# Exploring substitutions in a uridine kinase minibinder

The target is bacterial uridine kinase: MHSDIKNNIQHLLDTRQRQILGIVGAPGAGKSTLVAQIVEHFGSQVVVLPMDGFHLADAELRRLGRDQRKGAPDTFDAAGFVSLLSRVRHQTDEVIYAPEFDRSLEAGIAGSIAIAPETPLVIAEGNYLLLQTGAWRHVRPLLDASWYVDVDEVLRMPRLIERHVQFGRTPEAARAWVMASDEPNARLIEQCKPLADWLVPWA

The starting binder is: MTPMQRLKAELEKYADEIIASASKIPAAELEELIRSLESQAQGAREMGFDPSYYELFKSVTEQAYEIKRAKDAAQ

Backbone model:
Amino acid sequence: MHSDIKNNIQHLLDTRQRQILGIVGAPGAGKSTLVAQIVEHFGSQVVVLPMDGFHLADAELRRLGRDQRKGAPDTFDAAGFVSLLSRVRHQTDEVIYAPEFDRSLEAGIAGSIAIAPETPLVIAEGNYLLLQTGAWRHVRPLLDASWYVDVDEVLRMPRLIERHVQFGRTPEAARAWVMASDEPNARLIEQCKPLADWLVPWA
Amino acid sequence: MTPMQRLKAELEKYADEIIASASKIPAAELEELIRSLESQAQGAREMGFDPSYYELFKSVTEQAYEIKRAKDAAQ
Repeated sequence: MHSDIKNNIQHLLDTRQRQILGIVGAPGAGKSTLVAQIVEHFGSQVVVLPMDGFHLADAELRRLGRDQRKGAPDTFDAAGFVSLLSRVRHQTDEVIYAPEFDRSLEAGIAGSIAIAPETPLVIAEGNYLLLQTGAWRHVRPLLDASWYVDVDEVLRMPRLIERHVQFGRTPEAARAWVMASDEPNARLIEQCKPLADWLVPWA
Repeated sequence: MTPMQRLKAELEKYADEIIASASKIPAAELEELIRSLESQAQGAREMGFDPSYYELFKSVTEQAYEIKRAKDAAQ
């Protein structure tokens, strides 16, 4: 893990106040890998609140006609995420429980992440935390700091294509889906880059 | 380039690549992709995104339908 990342996390911890750090970036940028490295290094001083646990259930996506674009900004319970993040910001004594996305179920599992009141750093991690439309616009005021994970598309694109192939798509279909869904979402997220406090050099 | 100009150029590039890929995709997979593109255009409108964002998806959807019709006719 880059020494600047370690130093910036330590700076947040040195405030000795509950800090909420938002880590954002495009699909396939490696946000979860970065977050895992931070957790490994800082241990129990850090807890992760992933946006992915707030995916709308598949049945609700079908009801809304959104089941063919899971992962888009309006396929999450954004207001629920904002509400939970507000509870985290104003936490006093009780443990707050957050959902975590389960890849085998393709769904969020309630009660999966315990956020203890004594934990000094909460990392909110997700694609849309700086998006300025809908309920997402209410996330940024709840963050103490925001980091944008910036990675070369040469590295990101193969990861995305392989992900779609693993879902059973042909390579040609995988490329089309990346261009139809992941990349337009990436450009929306990229427009939010100037709102971030720090552009993390992540390769 | 401004951020808006960059967004538009990238979206136009994606539209071209989607259409190039669509000609190589079996009709059944293309139908699924078309449904996604339709949903994305509608979602972008409902979320209040810039018109050029959802107009592009609408245009790509129309072109993808034409390709699918051609594949269906060839069967």

Every structure and outcome here comes from computation rather than laboratory measurement.

## E to V at position 17, I to Y at position 18

Problem: Is this variant predicted to bind more strongly than the starting binder?

Solution: No, it appears weaker, so the start remains the current lead. In the binder's first helix, V17 still touches target M179, while Y18 keeps target M179 and A180 and adds A176. Binder Y14 loses its hydrogen bond to target R187, which may outweigh the added packing.

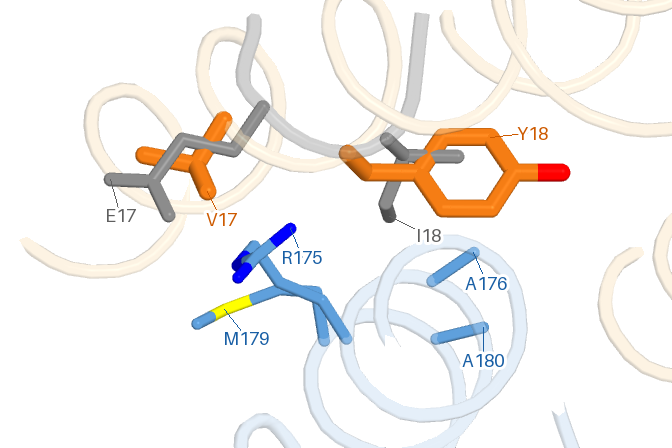
Positions 17 (E to V) and 18 (I to Y) near target M179 and A180, with old side chains gray, new ones orange and target residues blue. The close-ups each come from a single predicted structure, whose polar contacts are dashed; only those that persist from model to model count as bonds in the text.

## E to F at position 32

Problem: Explain what this substitution does to predicted binding.

Solution: It leaves modelled binding about unchanged and is dropped. This second-helix position trades a salt bridge with target R169 for packing against Q68 and W177. Binder E29 takes over the bridge, perhaps compensating.

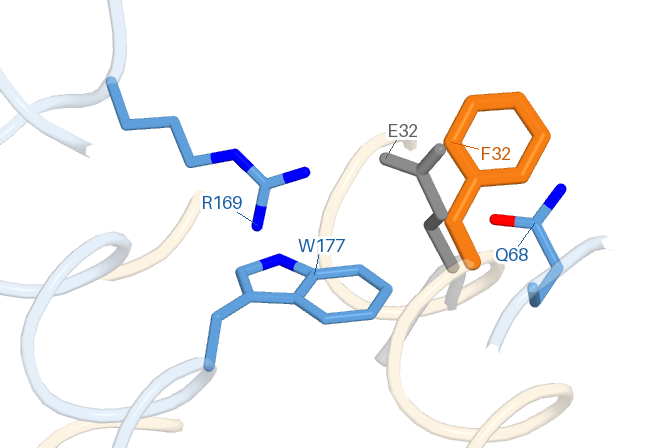
E to F at position 32, near target Q68, R169 and W177.

## Q to R at position 40

Problem: Is this variant expected to outperform the current lead?

Solution: Yes, and it becomes the lead. In the second helix, Q40 hydrogen-bonds to the backbone of target A180. The longer arginine instead packs against and hydrogen-bonds to target S181, while still touching R69. Binder E46 also gains a salt bridge with target R69, and both changes plausibly help.

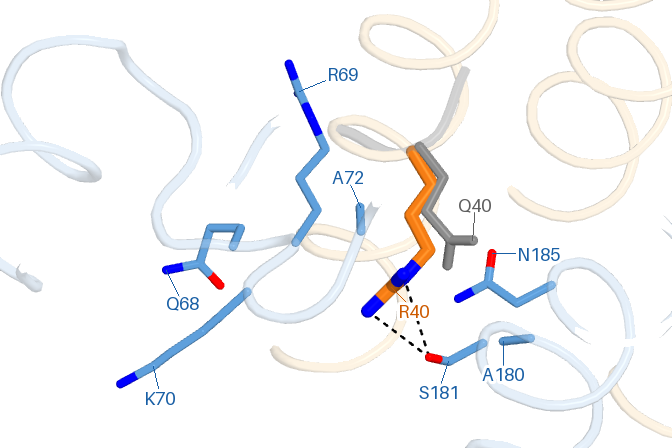
Q to R at position 40, near target R69, A180 and S181.

## E to M at position 46

Problem: Is this variant predicted to bind more strongly?

Solution: No, it appears weaker. Methionine removes a second-helix negative charge near target D74, but gives up the salt bridge to R69 and only grazes R66 and R69. The bridge seems worth more than relief from repulsion.

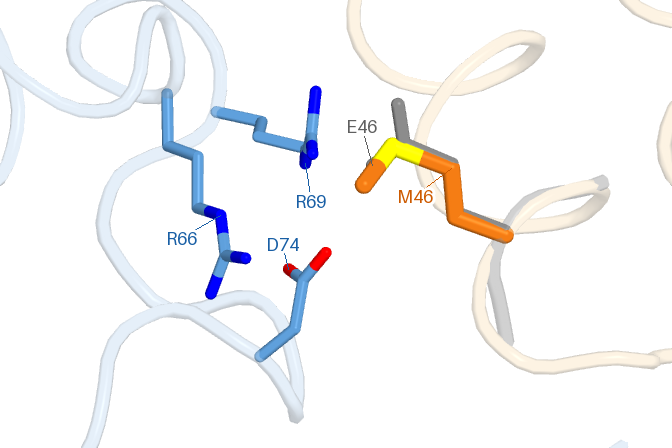
E to M at position 46, near target R66, R69 and D74.

## E to R at positions 32 and 46

Problem: Explain how these charge reversals affect predicted binding.

Solution: They impair it. Binder R32 loses the bridge to target R169 and rests against Q68. Binder R46 pairs with target D74 but sits near the positive R66 and R69. Repulsion may contribute, though neither reversal is tested alone.

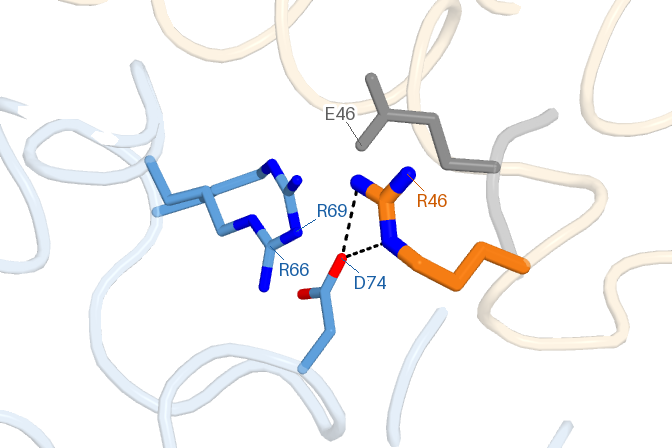
E to R at position 46, near target R66, R69 and D74.

## Y to F at position 14, E to F at position 32

Problem: Does this variant outperform the current lead in computed binding?

Solution: No, it falls far behind. In the first helix, F14 keeps tyrosine's packing but lacks the hydroxyl for bonding to target R187. Binder F32 loses the bridge to target R169 and only brushes Q68 and W177. Its earlier neutral result casts suspicion on the missing hydroxyl, although the lead has since changed.

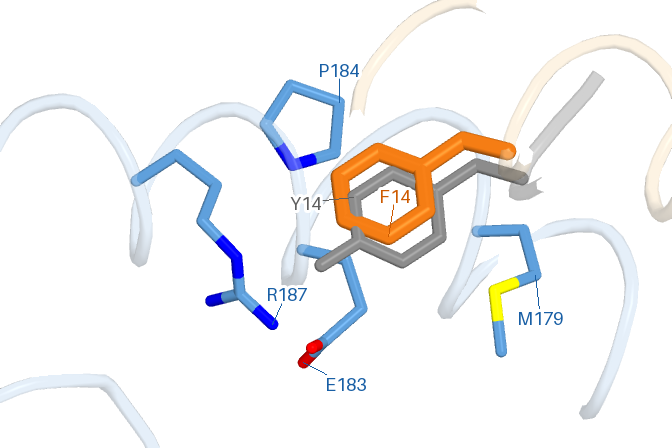
Y to F at position 14, near target M179, E183, P184 and R187.

## R to K at position 40

Problem: Is the lysine variant predicted to bind more tightly?

Solution: No, it appears weaker. Lysine keeps the charge and still touches target S181, but loses the hydrogen bond there and the packing against R69. With no new contact to compensate, charge alone seems insufficient.

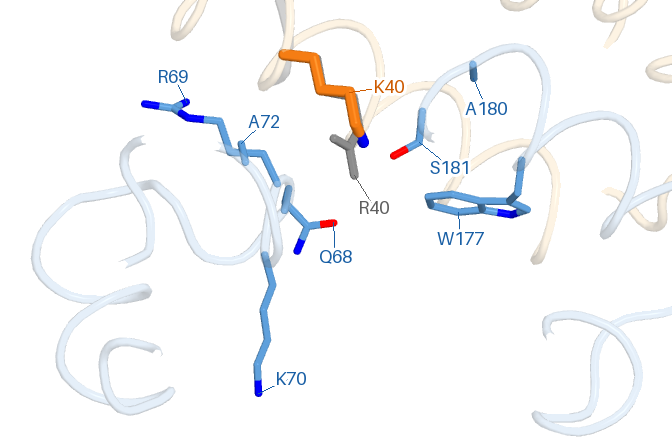
R to K at position 40, near target R69 and S181.

## I to V at position 25, F to Y at position 57

Problem: Explain what this pair does to modelled binding.

Solution: It enhances it, and both substitutions carry forward. Loop residue V25 touches target E172 and A173, as isoleucine does. In the third helix, Y57 stays against target P184 and adds a hydrogen bond to the backbone of A180. The new hydroxyl is a plausible contributor, but its effect is not isolated.

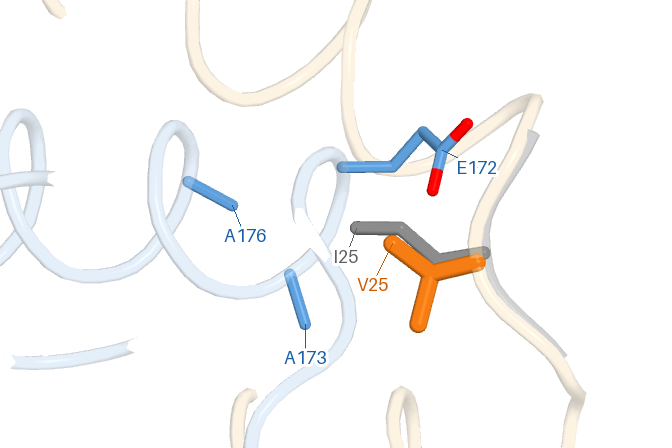
I to V at position 25, near target E172 and A173.

## E to Y at position 29, R to V at position 40

Problem: Is this variant expected to outperform the current lead?

Solution: No, it does much worse. In the lead's second helix, E29 hydrogen-bonds to target T170, and R40 to target S181, a bond valine's side chain cannot make. The variant cannot be placed reliably on the target, so its contacts offer no explanation.

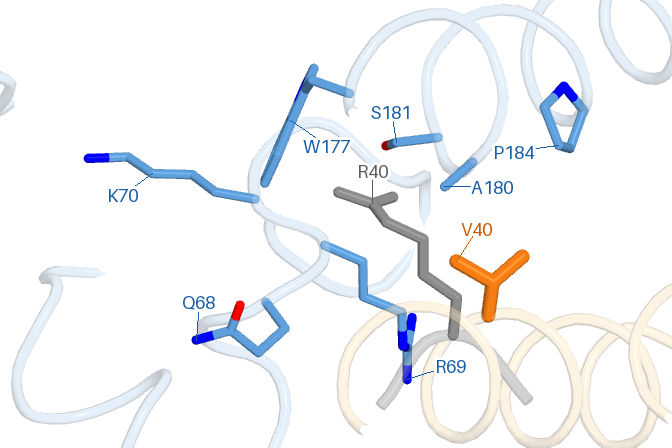
R to V at position 40, with target R69 and S181.

## L to I at position 33, R to H at position 40

Problem: Is stronger binding predicted for this variant?

Solution: No, it appears weaker. In the second helix, I33 still meets target W177, and H40 preserves arginine's contacts with target R69 and S181. The cost may lie elsewhere: binder E29 and E32 lose their polar links to target T170 and R169, respectively.

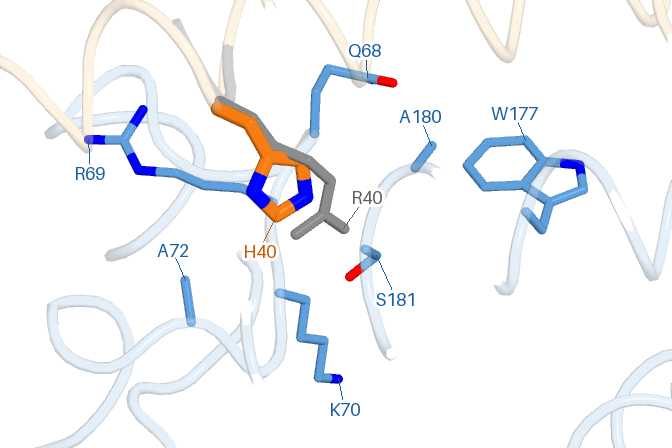
R to H at position 40, near target R69 and S181.

## E to Q at position 29

Problem: Explain what removing this charge does to predicted binding.

Solution: It leaves it essentially unchanged, so E29 stays. Glutamate hydrogen-bonds to target T170, whereas glutamine bonds to the backbone of target G168 and T170 and lies against R169 and A173. Either polar side chain seems adequate.

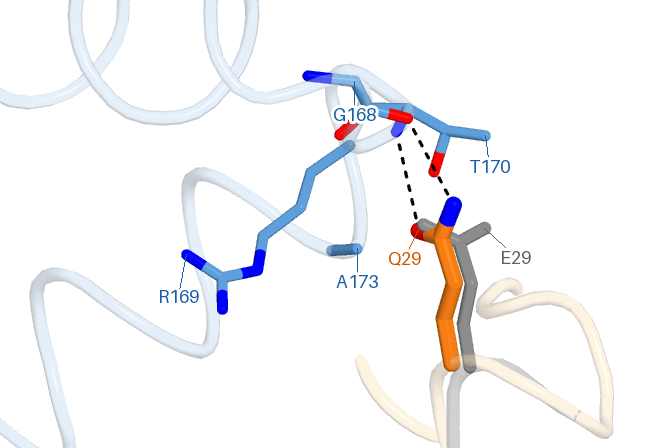
E to Q at position 29, near target G168, R169 and T170.

## L to I at position 11, Y to Q at position 53

Problem: Does this variant beat the current lead in modelled binding?

Solution: No, it underperforms by a wide margin. First-helix position 11 loses contact with target P184. Third-helix Q53 bonds to the backbone of target P184 instead of L188, and loses tyrosine's packing against both. Uncovering this nonpolar patch is probably costly.

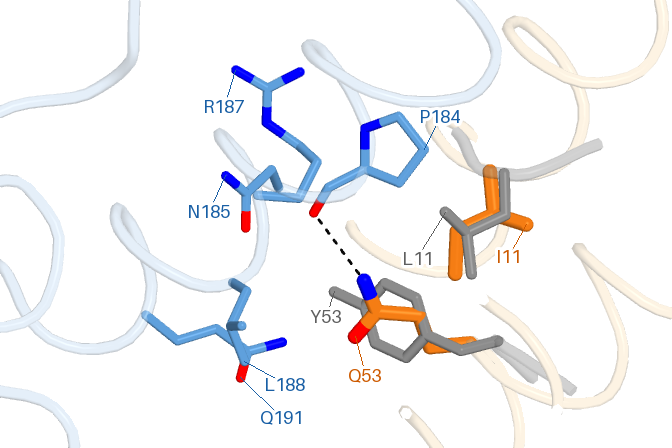
Positions 11 (L to I) and 53 (Y to Q), with target P184 and L188.

## V to I at position 25, K to R at position 68

Problem: Is this variant predicted to bind more strongly?

Solution: Yes, it appears stronger and becomes the lead. Local contacts do not explain why: binder position 25 still touches target E172 and A173, and neither side chain at third-helix position 68 steadily meets the target. The binder shifts, however, bringing its P3 against target R187, E190 and Q191. Binder L11 leaves target P184, and binder Y14 leaves target M179 and E183.

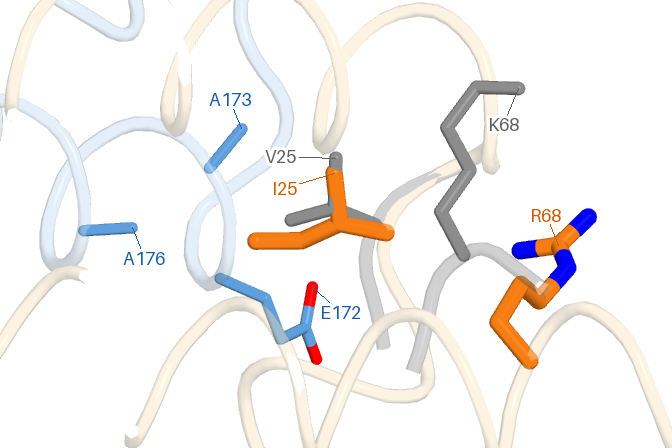
Positions 25 (V to I) and 68 (K to R), with target E172 and A173.

## F to L at position 49, Y to F at position 57

Problem: Explain how this pair affects computed binding.

Solution: It makes little difference, and the lead stands. Loop residue L49 keeps target L188 but loses L131 and T133. Binder F57 retains the ring's packing without the hydrogen bond, now to the backbone of target A176. These lost contacts seem dispensable in the shifted arrangement.

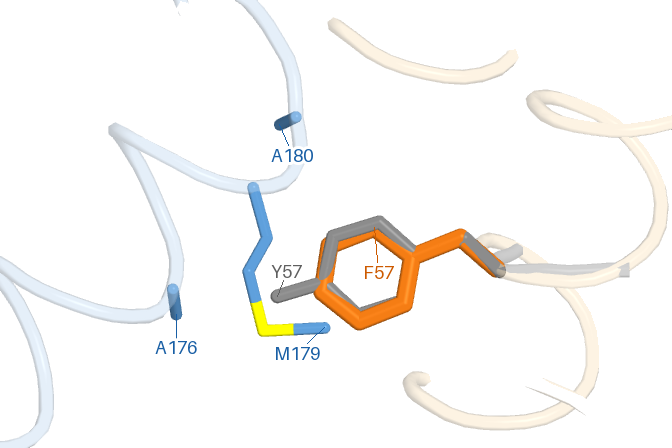
Y to F at position 57, near target A176, M179 and A180.

## R to K at position 40, in the shifted binder

Problem: Is lysine expected to outperform arginine in this setting?

Solution: No, they perform alike, and R40 stays. Lysine again keeps target S181 and loses R69. Here, though, arginine has no hydrogen bond to surrender, and binder S39 gains packing against target R69, which may explain the tolerance.

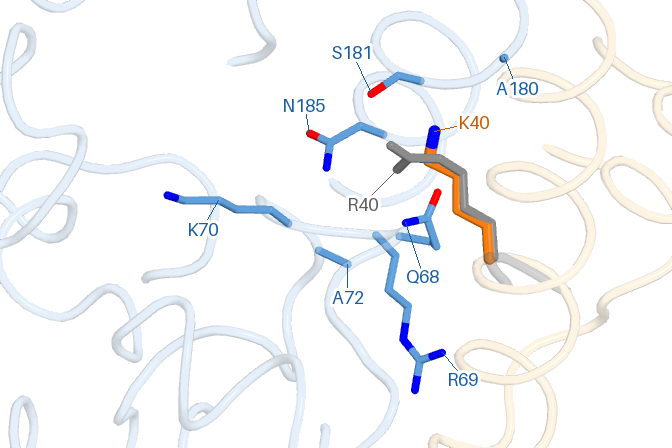
R to K at position 40, near target R69 and S181.

## L to I at position 33, Y to M at position 57

Problem: Is this variant predicted to bind more tightly?

Solution: No, it appears comparable and is set aside. Binder I33 keeps target W177 but loses A176. Binder M57 keeps target M179 but loses A176 and A180. The remaining hydrophobic contact may be enough.

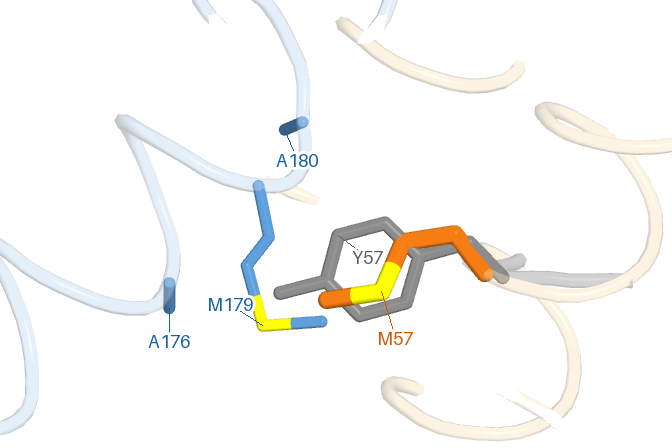
Y to M at position 57, near target A176, M179 and A180.

## E to Q at position 32, L to R at position 33

Problem: Explain what these substitutions do to predicted binding.

Solution: They impair it severely. Binder R33 forms a salt bridge with target E172 but abandons A176 and W177, while binder Q32 only skims target Q68. Binder positions 29, 32 and 36 all lose target W177 too. The new bridge probably cannot repay the loss around that large ring.

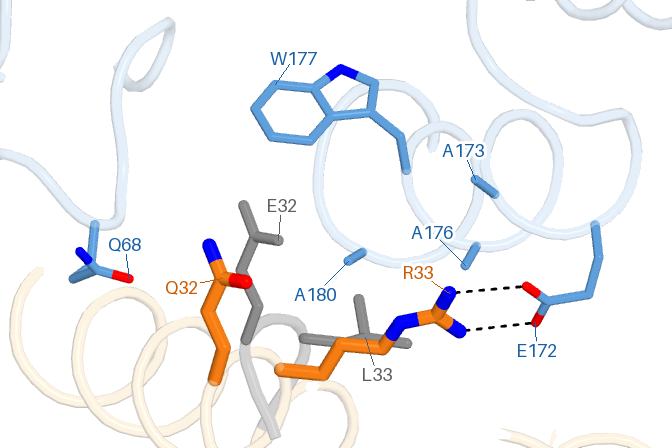
Positions 32 (E to Q) and 33 (L to R), with target Q68, E172 and W177.

## What this target wants

The best design overall is: MTPMQRLKAELEKYADEIIASASKIPAAELEELIRSLESRAQGAREMGFDPSYYELYKSVTEQAYEIRRAKDAAQ

It carries Q to R at position 40, F to Y at position 57 and K to R at position 68. Its interface is confidently modelled, and its predicted binding is far better than the start's.

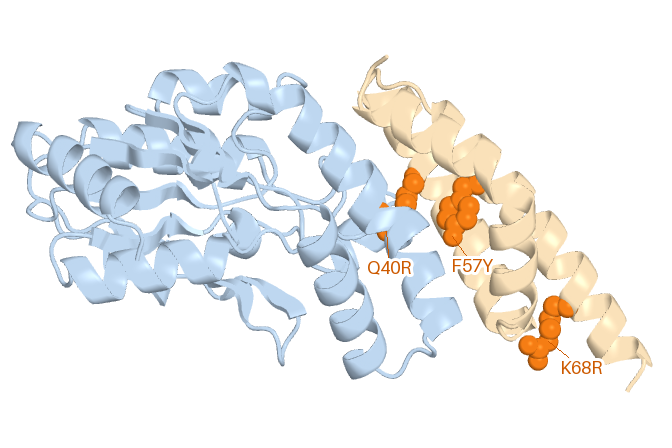
The final complex, with the target pale blue, the binder pale orange and substituted side chains as orange spheres.

In the binder's second helix, the predictions favor arginine at 40 against target R69 and S181, glutamate at 46 beside target R69, and a hydrophobic residue at 33 against target W177. Lysine matches arginine at 40 only after the shift, and position 29 accepts glutamate or glutamine before it.

Paired substitutions give less certain guidance. They favor tyrosine at binder position 53 near target P184, and tolerate phenylalanine or leucine at 49 and tyrosine, phenylalanine or methionine at 57. Binder R68 accompanies a gain without any steady contact.

The predictions argue against removing the negative charge at 46. They most strongly disfavor pairs that put arginine at 33 or valine at 40, or that remove the ring at 53 or, before the shift, the hydroxyl at 14.